Side-chain swaps in a minibinder against a bacterial PilZ domain-containing protein

Target, a bacterial PilZ domain-containing protein or possibly one domain of it: MKVQLQRQAVRLRVDEEELAQLLAGESVENLTRFGGDRGWGMVLSLHAGQQAVLLEGSEYCRLMLPREAVQSLALRLPCRDGLGFGIALDDDISLQLQFDVDVRDSLRQRGPHRRAPST

Starting design, a minibinder of 71 residues: SSKEEKEIFERFKKFPPEIQAYFEELYNGVKKQYKGLSPKEVEEEMAKYLKKYFKPQNPEEYEEFMKNMKQ

A model of the two together, with the target as the first chain:
Amino acid sequence: MKVQLQRQAVRLRVDEEELAQLLAGESVENLTRFGGDRGWGMVLSLHAGQQAVLLEGSEYCRLMLPREAVQSLALRLPCRDGLGFGIALDDDISLQLQFDVDVRDSLRQRGPHRRAPST
Amino acid sequence: SSKEEKEIFERFKKFPPEIQAYFEELYNGVKKQYKGLSPKEVEEEMAKYLKKYFKPQNPEEYEEFMKNMKQ
């Protein structure tokens, strides 16, 4: 999973294999260790709720996204557009989350999106 | 521990299946995120995240949500 951080914006990008892991109820991660239990990263999983959930931590955060939203996105692949979520944090701080699936990988796995031409 | 966890999950079964799944998934997420918590402590921490992310505009919306859960 690719993670981009810019201030209060987080972008997550998964490939098709990672998307399949998420939809199967598994987590995907990007973790970096600096020795002992020290590190940073994100663990991503899905849930049946309607809101993005952030479980805070010193070594990594655990992010849980609505399964129904991710399932709906998966049906539209290949797609450049992803999902957007606002996550309220303590102290009137918010996090803006973007989640997408790598469009190049979707094209390889699913092939080009074919539209039947109007006749 | 295991007995306490089973009792917690039995309470989750009183909710509609989708809500039960959500509670079980959030419980398991909290348990994995925070090492060394007892099942009761996991449930307490889970409840904090439910209150944070399930944000009824007022107590009446919260009561309606709980009412629609059916017990």

The site lay across several strands of the target and their adjoining loops. Target Val53, Leu55, Met64 and Ile87 offered hydrophobic surface, while the backbone at Ala48, Glu56 and Tyr60 offered hydrogen-bonding partners. The binder presented its second and third helices to this region. On the second, Tyr22 and Glu25 sat by target His47, and Lys32 and Gln33 reached target Tyr60. On the third, Tyr49 and Tyr53 covered hydrophobic strand residues, and Lys52 formed salt bridges with target Glu56 and Asp90.

All structures and binding changes described here were computed with a prediction model, and none was measured in the lab. Each mutant was built from and compared with the best design so far, called the reference, which at first was the starting design.

The first mutant, E25D, scored above the starting design. Glu25, on the binder's second helix, had rested against target His47, hydrogen-bonded to the backbone of Ala48 and formed a salt bridge with Arg67. Aspartate did all the same things, so the contacts alone did not explain the gain. It carries the same charge on a side chain one methylene shorter, and may have reached those partners with less flexibility to give up. This mutant became the reference.

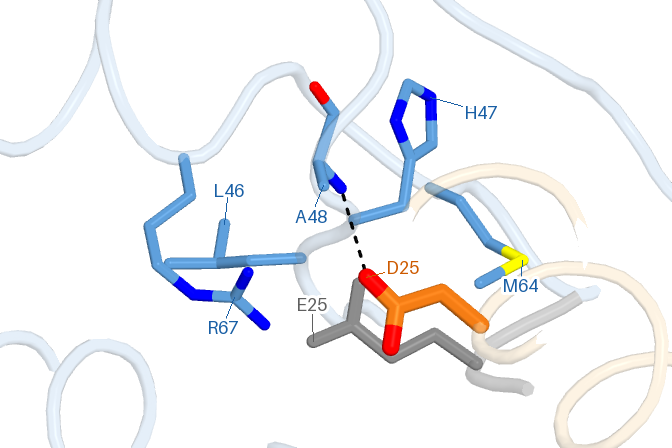
The E25D swap, with the old side chain in gray, the new one in orange and target residues, including His47, Ala48 and Arg67, in blue. Here and below, any dashes link polar atoms that lie close in one sampled model; the text goes by what most predictions agree on, which may be fewer bonds.

Q33W was predicted to be severely damaging. Binder Gln33, at the end of the second helix, lay against target Leu55 and Tyr60 and hydrogen-bonded to the backbone of Glu56 and Tyr60. With tryptophan there, the binder could not be placed reliably, so no new contacts could be trusted. A broad, rigid ring was plausibly a poor substitute for a slim amide so near the target's main chain.

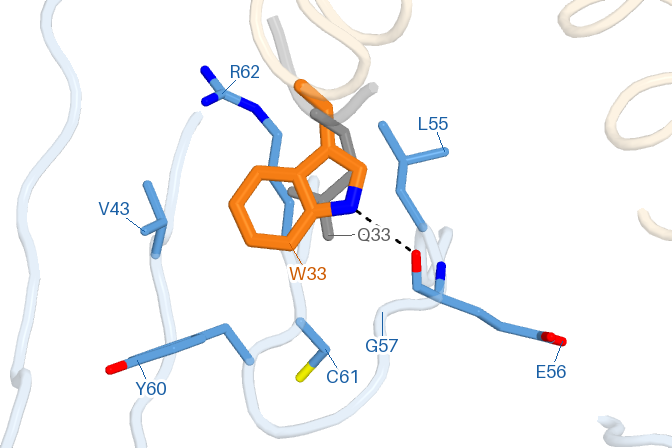
The Q33W swap beside target Leu55, Glu56, Tyr60 and Arg62.

Y22S+L26S+Q33V scored far below the reference. All three swaps fell on the binder's second helix, where Tyr22 had covered target His47, Ala48 and Gly49, Leu26 had grazed target Val53, Leu55 and Met64, and Gln33 had supplied hydrogen bonds. The predicted complex was too uncertain to interpret. The serines removed hydrophobic bulk and the valine removed an amide, but this mutant could not show how much each loss mattered.

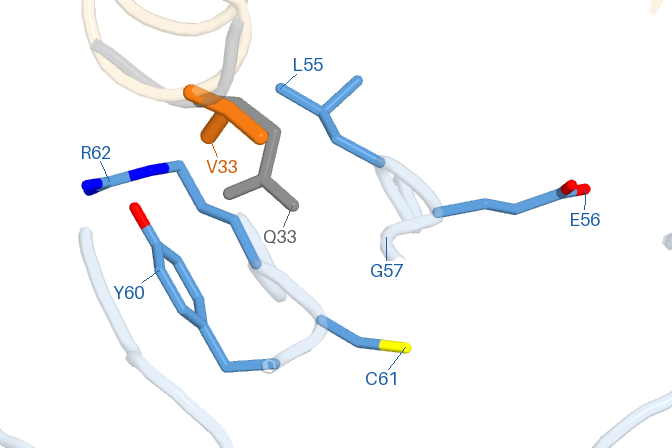
The Q33V swap of the triple mutant, laid onto the earlier design's pose near target Leu55, Glu56 and Tyr60.

With Q33V alone, predicted affinity was lower than for the reference. Valine still touched target Leu55 and Tyr60 and also met Arg62, but the glutamine's hydrogen bonds to the target backbone were gone. Nearby, binder Leu26 settled against target Leu55, and binder Lys32 gained a backbone hydrogen bond to target Tyr60 while coming close to the like charge of Arg62. Hydrophobic contact apparently could not make up for the amide. The drop was smaller than for the triple mutant, suggesting that one or both serines had added to the damage there.

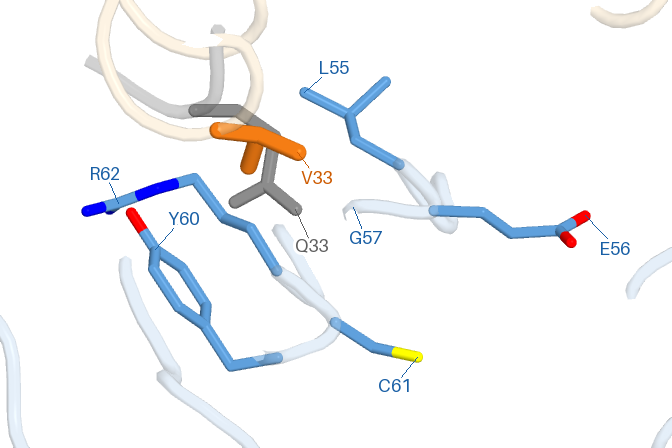
The Q33V swap with target Leu55, Glu56, Tyr60 and Arg62.

Q33F was predicted to be strongly deleterious. No dependable arrangement of the two proteins emerged. Phenylalanine is wider than glutamine and its side chain has no polar group to offer the backbone of target Glu56 and Tyr60, so it may have combined the shortcoming of valine with a problem of fit.

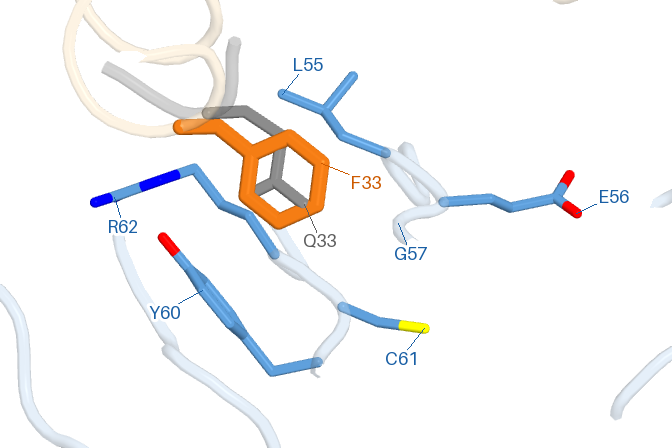
The Q33F swap next to target Leu55, Glu56, Gly57 and Tyr60.

For L26H, predicted affinity was much lower. Binder Leu26 had made only light contact with target Val53, Leu55 and Met64, yet histidine left the binder without a credible position on the target. Those neighbours are all hydrophobic, and a likely explanation was the cost of burying a polar ring among them. The reference still carried only E25D.

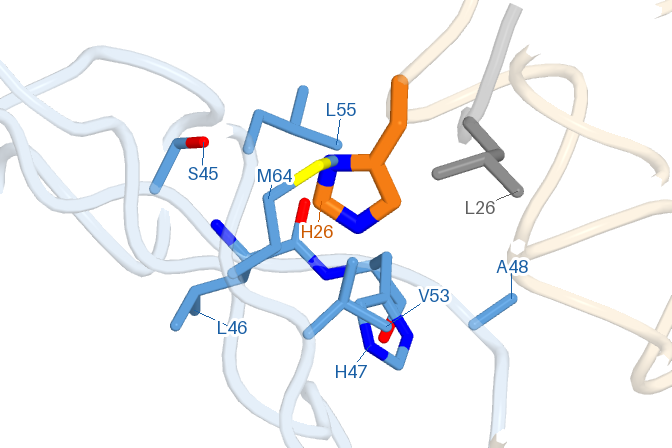
The L26H swap laid onto the earlier design's pose, with target Val53, Leu55 and Met64.

L26M+V42T+K52R was predicted to be beneficial. Binder Met26 brushed target Val53, Leu55 and Met64 much as leucine had, keeping the position hydrophobic. Position 42, on the binder's third helix, had no lasting contact with the target as either valine or threonine. Binder Arg52 kept the salt bridge to target Glu56, although the lysine's bridge to Asp90 was absent in this prediction. These contacts gave no clear reason for the improvement, and no single swap could be credited. All three were carried into the new reference.

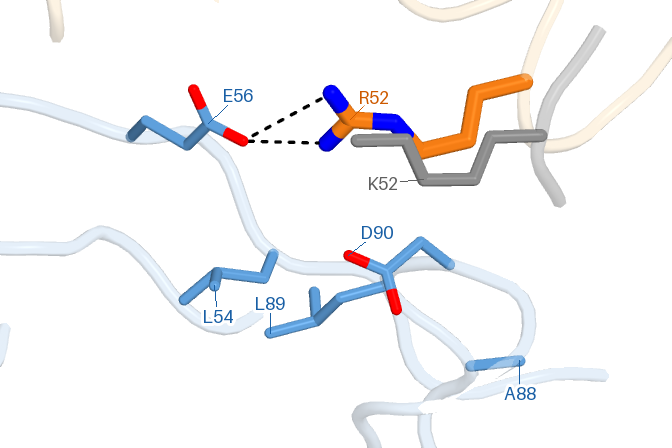
The K52R swap with target Glu56, Leu89 and Asp90.

N58H scored above that reference. The position lay in a binder loop, and neither asparagine nor histidine engaged the target consistently. An indirect effect on the binder's own shape was conceivable, but the contacts left the result unexplained. The swap was kept, and the reference now carried E25D+L26M+V42T+K52R+N58H.

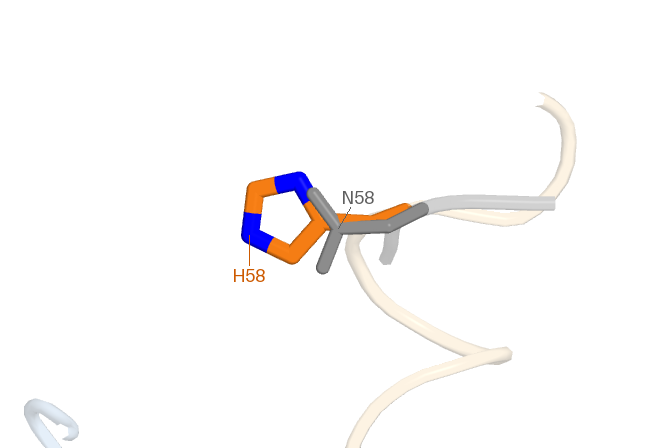
The N58H swap, with no target residue close enough to be drawn.

D25E, which restored the starting residue, scored below the reference. Binder Asp25 had been lying against target His47 and hydrogen-bonding to the backbone of Ala48. Glutamate kept these contacts and added a salt bridge to target Arg67, which aspartate lacked in this reference. The shorter acid had thus been favored in two different backgrounds, perhaps because it fitted more neatly, and an extra salt bridge was no guarantee of higher predicted affinity. Asp25 stayed.

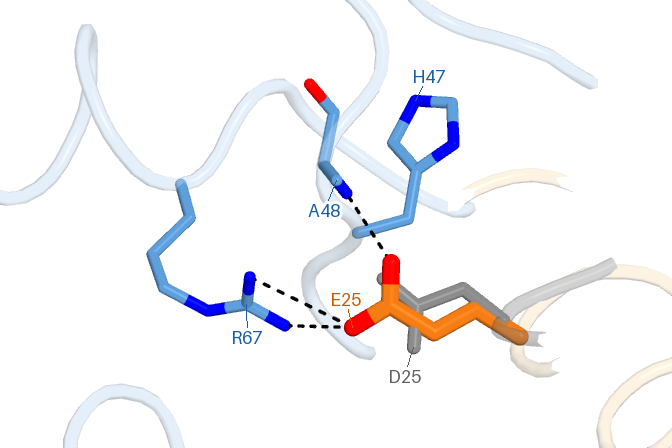
The D25E swap with target His47, Ala48 and Arg67.

G29F was predicted to be highly damaging. Gly29, on the binder's second helix, had only skimmed target Leu55, Arg62 and Met64. The phenylalanine ring pressed against target Ser45, Arg62 and Met64, while binder Lys32 lost its contact with Arg62. Glycine is usually unfavorable within a helix, but here its lack of a side chain may have let the helix lie close to the target's strands, where a ring would act as a wedge.

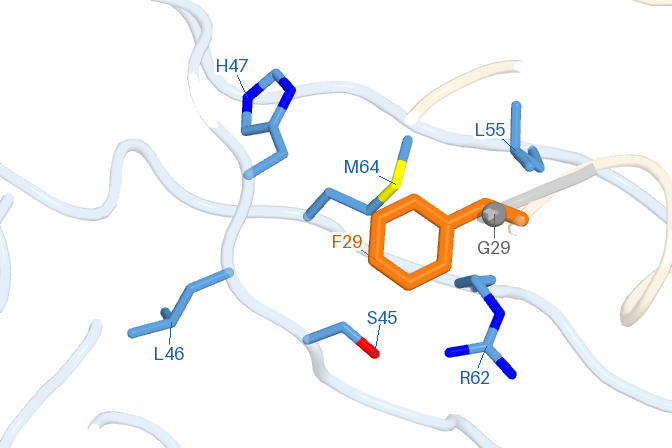
The G29F swap among target Ser45, Leu55, Arg62 and Met64.

Predicted affinity was lower with Y53F. In the reference, Tyr53 on the binder's third helix rested on target Val53 and Ile87 and hydrogen-bonded to the backbone of Leu54. Phenylalanine preserved the hydrophobic contacts and touched Leu54 as well, but lost the hydrogen bond. Since the two residues differ only by a hydroxyl, that bond to the target strand was the likeliest source of tyrosine's advantage.

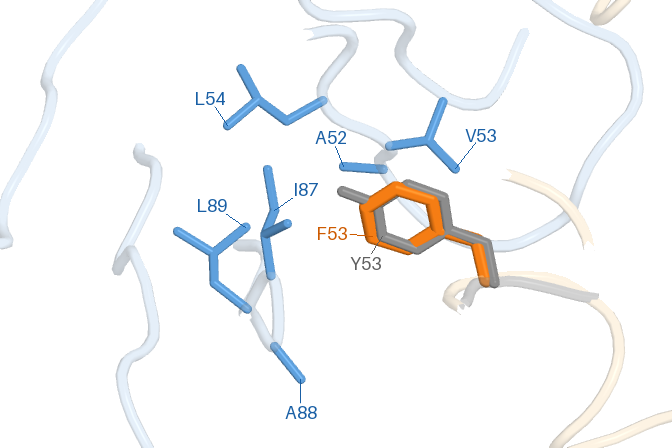
The Y53F swap beside target Val53, Leu54 and Ile87.

A21E+Y49S+R52V scored far below the reference. Binder Ala21 had hardly reached target Ala48, whereas glutamate made firmer contact and formed a salt bridge with Arg67. Binder Met26 and Val30 also gained contact with target Val53 and Leu55, respectively. The third helix, however, gave up a great deal. Its Tyr49 had covered target Leu55 and hydrogen-bonded to the backbone of Glu56, while serine merely grazed Leu55. Its Arg52 had, in this reference, formed salt bridges with target Glu56 and Asp90, lain along Leu89 and bonded to that residue's backbone, while valine made only faint contact with Ala88. These losses probably outweighed the gains, though the effects of the three swaps could not be separated.

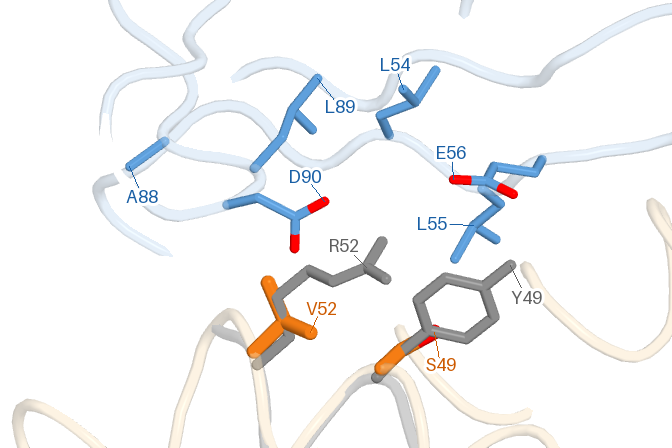
The R52V and Y49S swaps with target Leu55, Glu56, Ala88, Leu89 and Asp90.

Q33Y gave a much lower predicted affinity. The tyrosine spread over target Leu55, Glu56, Gly57, Tyr60, Cys61 and Arg62, and a hydrogen bond to the backbone of Gly57 replaced those that glutamine had made to Glu56 and Tyr60. Touching more of the target did not help, which suggested that the size of the side chain and the placement of its polar group mattered more than the area covered.

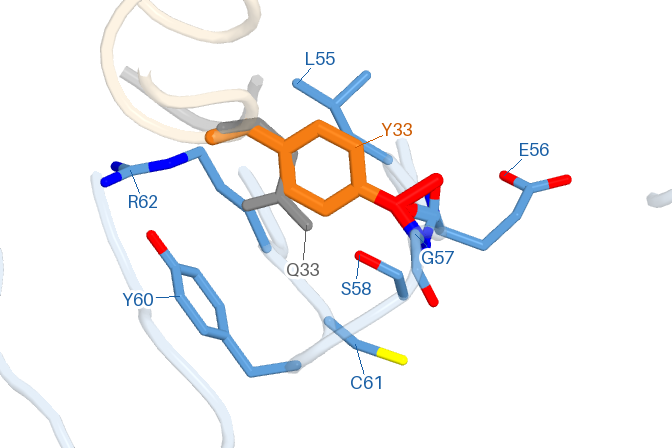
The Q33Y swap with target Leu55, Glu56, Gly57, Tyr60 and Arg62.

Y22G was predicted to be severely deleterious. Binder Tyr22 had leaned on target Gly49 in the reference, and without its side chain the binder's placement became uncertain. The ring may have been a more useful cover for that target loop than its modest contact implied. Glycine could also have loosened the binder's second helix, and the result did not distinguish these possibilities.

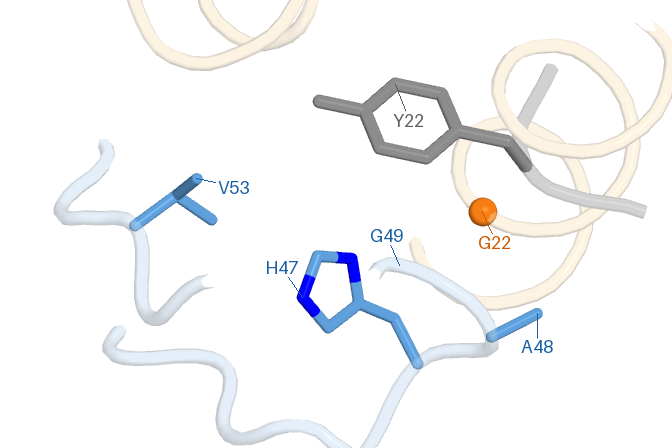
The Y22G swap near target His47, Ala48 and Gly49.

Q33R+Y49N+Y53F scored far below the reference. Each of the replaced binder residues had combined packing with hydrogen bonding to the target backbone: Gln33 to Glu56 and Tyr60, Tyr49 to Glu56, and Tyr53 to Leu54. The mutant yielded no trustworthy complex from which to read new contacts. Y53F alone had cost less in the same reference, so one or both of the other swaps probably deepened the loss.

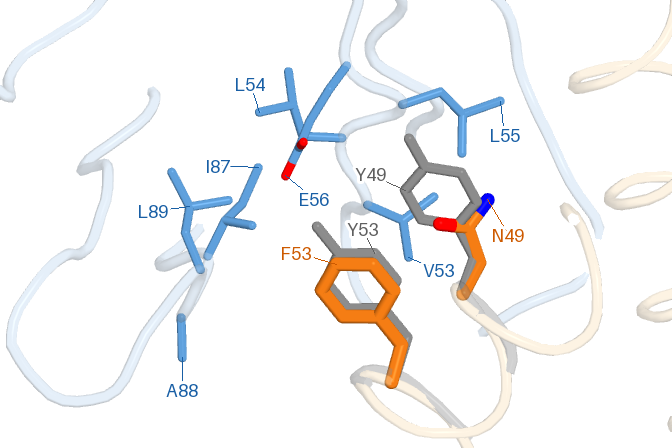
The Y53F and Y49N swaps laid onto the earlier design's pose, with target Val53, Leu54, Leu55, Glu56 and Ile87.

Q33W, now made in the current reference, was again predicted to be severely damaging. This time the contacts could be read. Tryptophan lay against target Val43, Leu55, Glu56, Gly57, Tyr60, Cys61 and Arg62 and hydrogen-bonded to the backbone of Leu55 and Glu56. The glutamine's bond to target Tyr60 was gone, however, and neighbouring binder Lys32 lost both its backbone hydrogen bond to Tyr60 and its contact with Arg62. The large ring seemed to find room only by disturbing the fit around it, and Gln33 was retained.

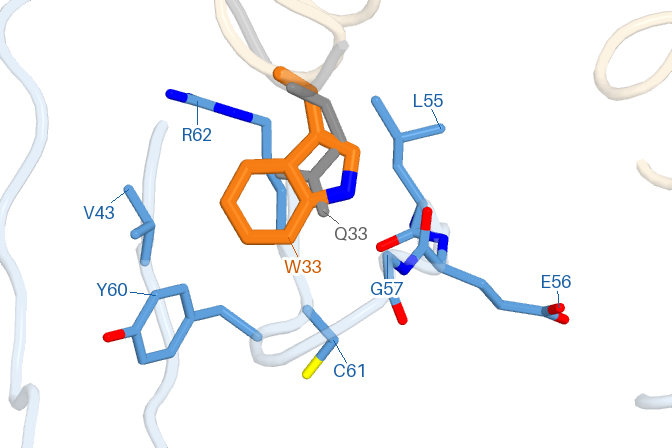
The Q33W swap among target Val43, Leu55, Glu56, Tyr60 and Arg62.

The best design overall was E25D+L26M+V42T+K52R+N58H. It scored far above the starting design, and its interface was predicted with confidence.

Final design: SSKEEKEIFERFKKFPPEIQAYFEDMYNGVKKQYKGLSPKETEEEMAKYLKRYFKPQHPEEYEEFMKNMKQ

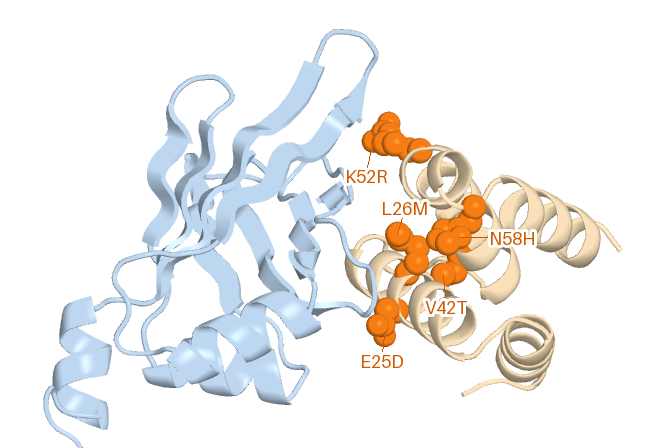
The whole final complex, with the target in pale blue, the binder in pale orange and the side chains that differ from the start as orange spheres.

Taken together, the predictions favored a binder that covered the target's hydrophobic strand residues while hydrogen-bonding to the backbone beside them. The clearest preference was for glutamine at binder position 33, against target Leu55, Glu56 and Tyr60, with binder Lys32 and Tyr34 making supporting contacts on either side. Tyrosine was favored at position 53, hydroxyl included, and over glycine at position 22. Binder Tyr49 and a long, positively charged residue at 52, facing target Glu56 and Asp90, also carried the modelled interface, although they were changed only in combinations. Position 25 did better with aspartate than glutamate, and position 26 suited a hydrophobic leucine or methionine. Away from the interface, histidine at 58 helped for reasons that remained unclear.

The predictions argued against aromatic rings or valine at binder position 33, a bulky ring in place of Gly29, and a polar residue such as histidine at 26. They also disfavored cutting back the side chain at 22, or those at 49 and 52 together. On this target, added contacts were generally a poor trade when they came at the expense of the existing hydrogen bonds to its backbone.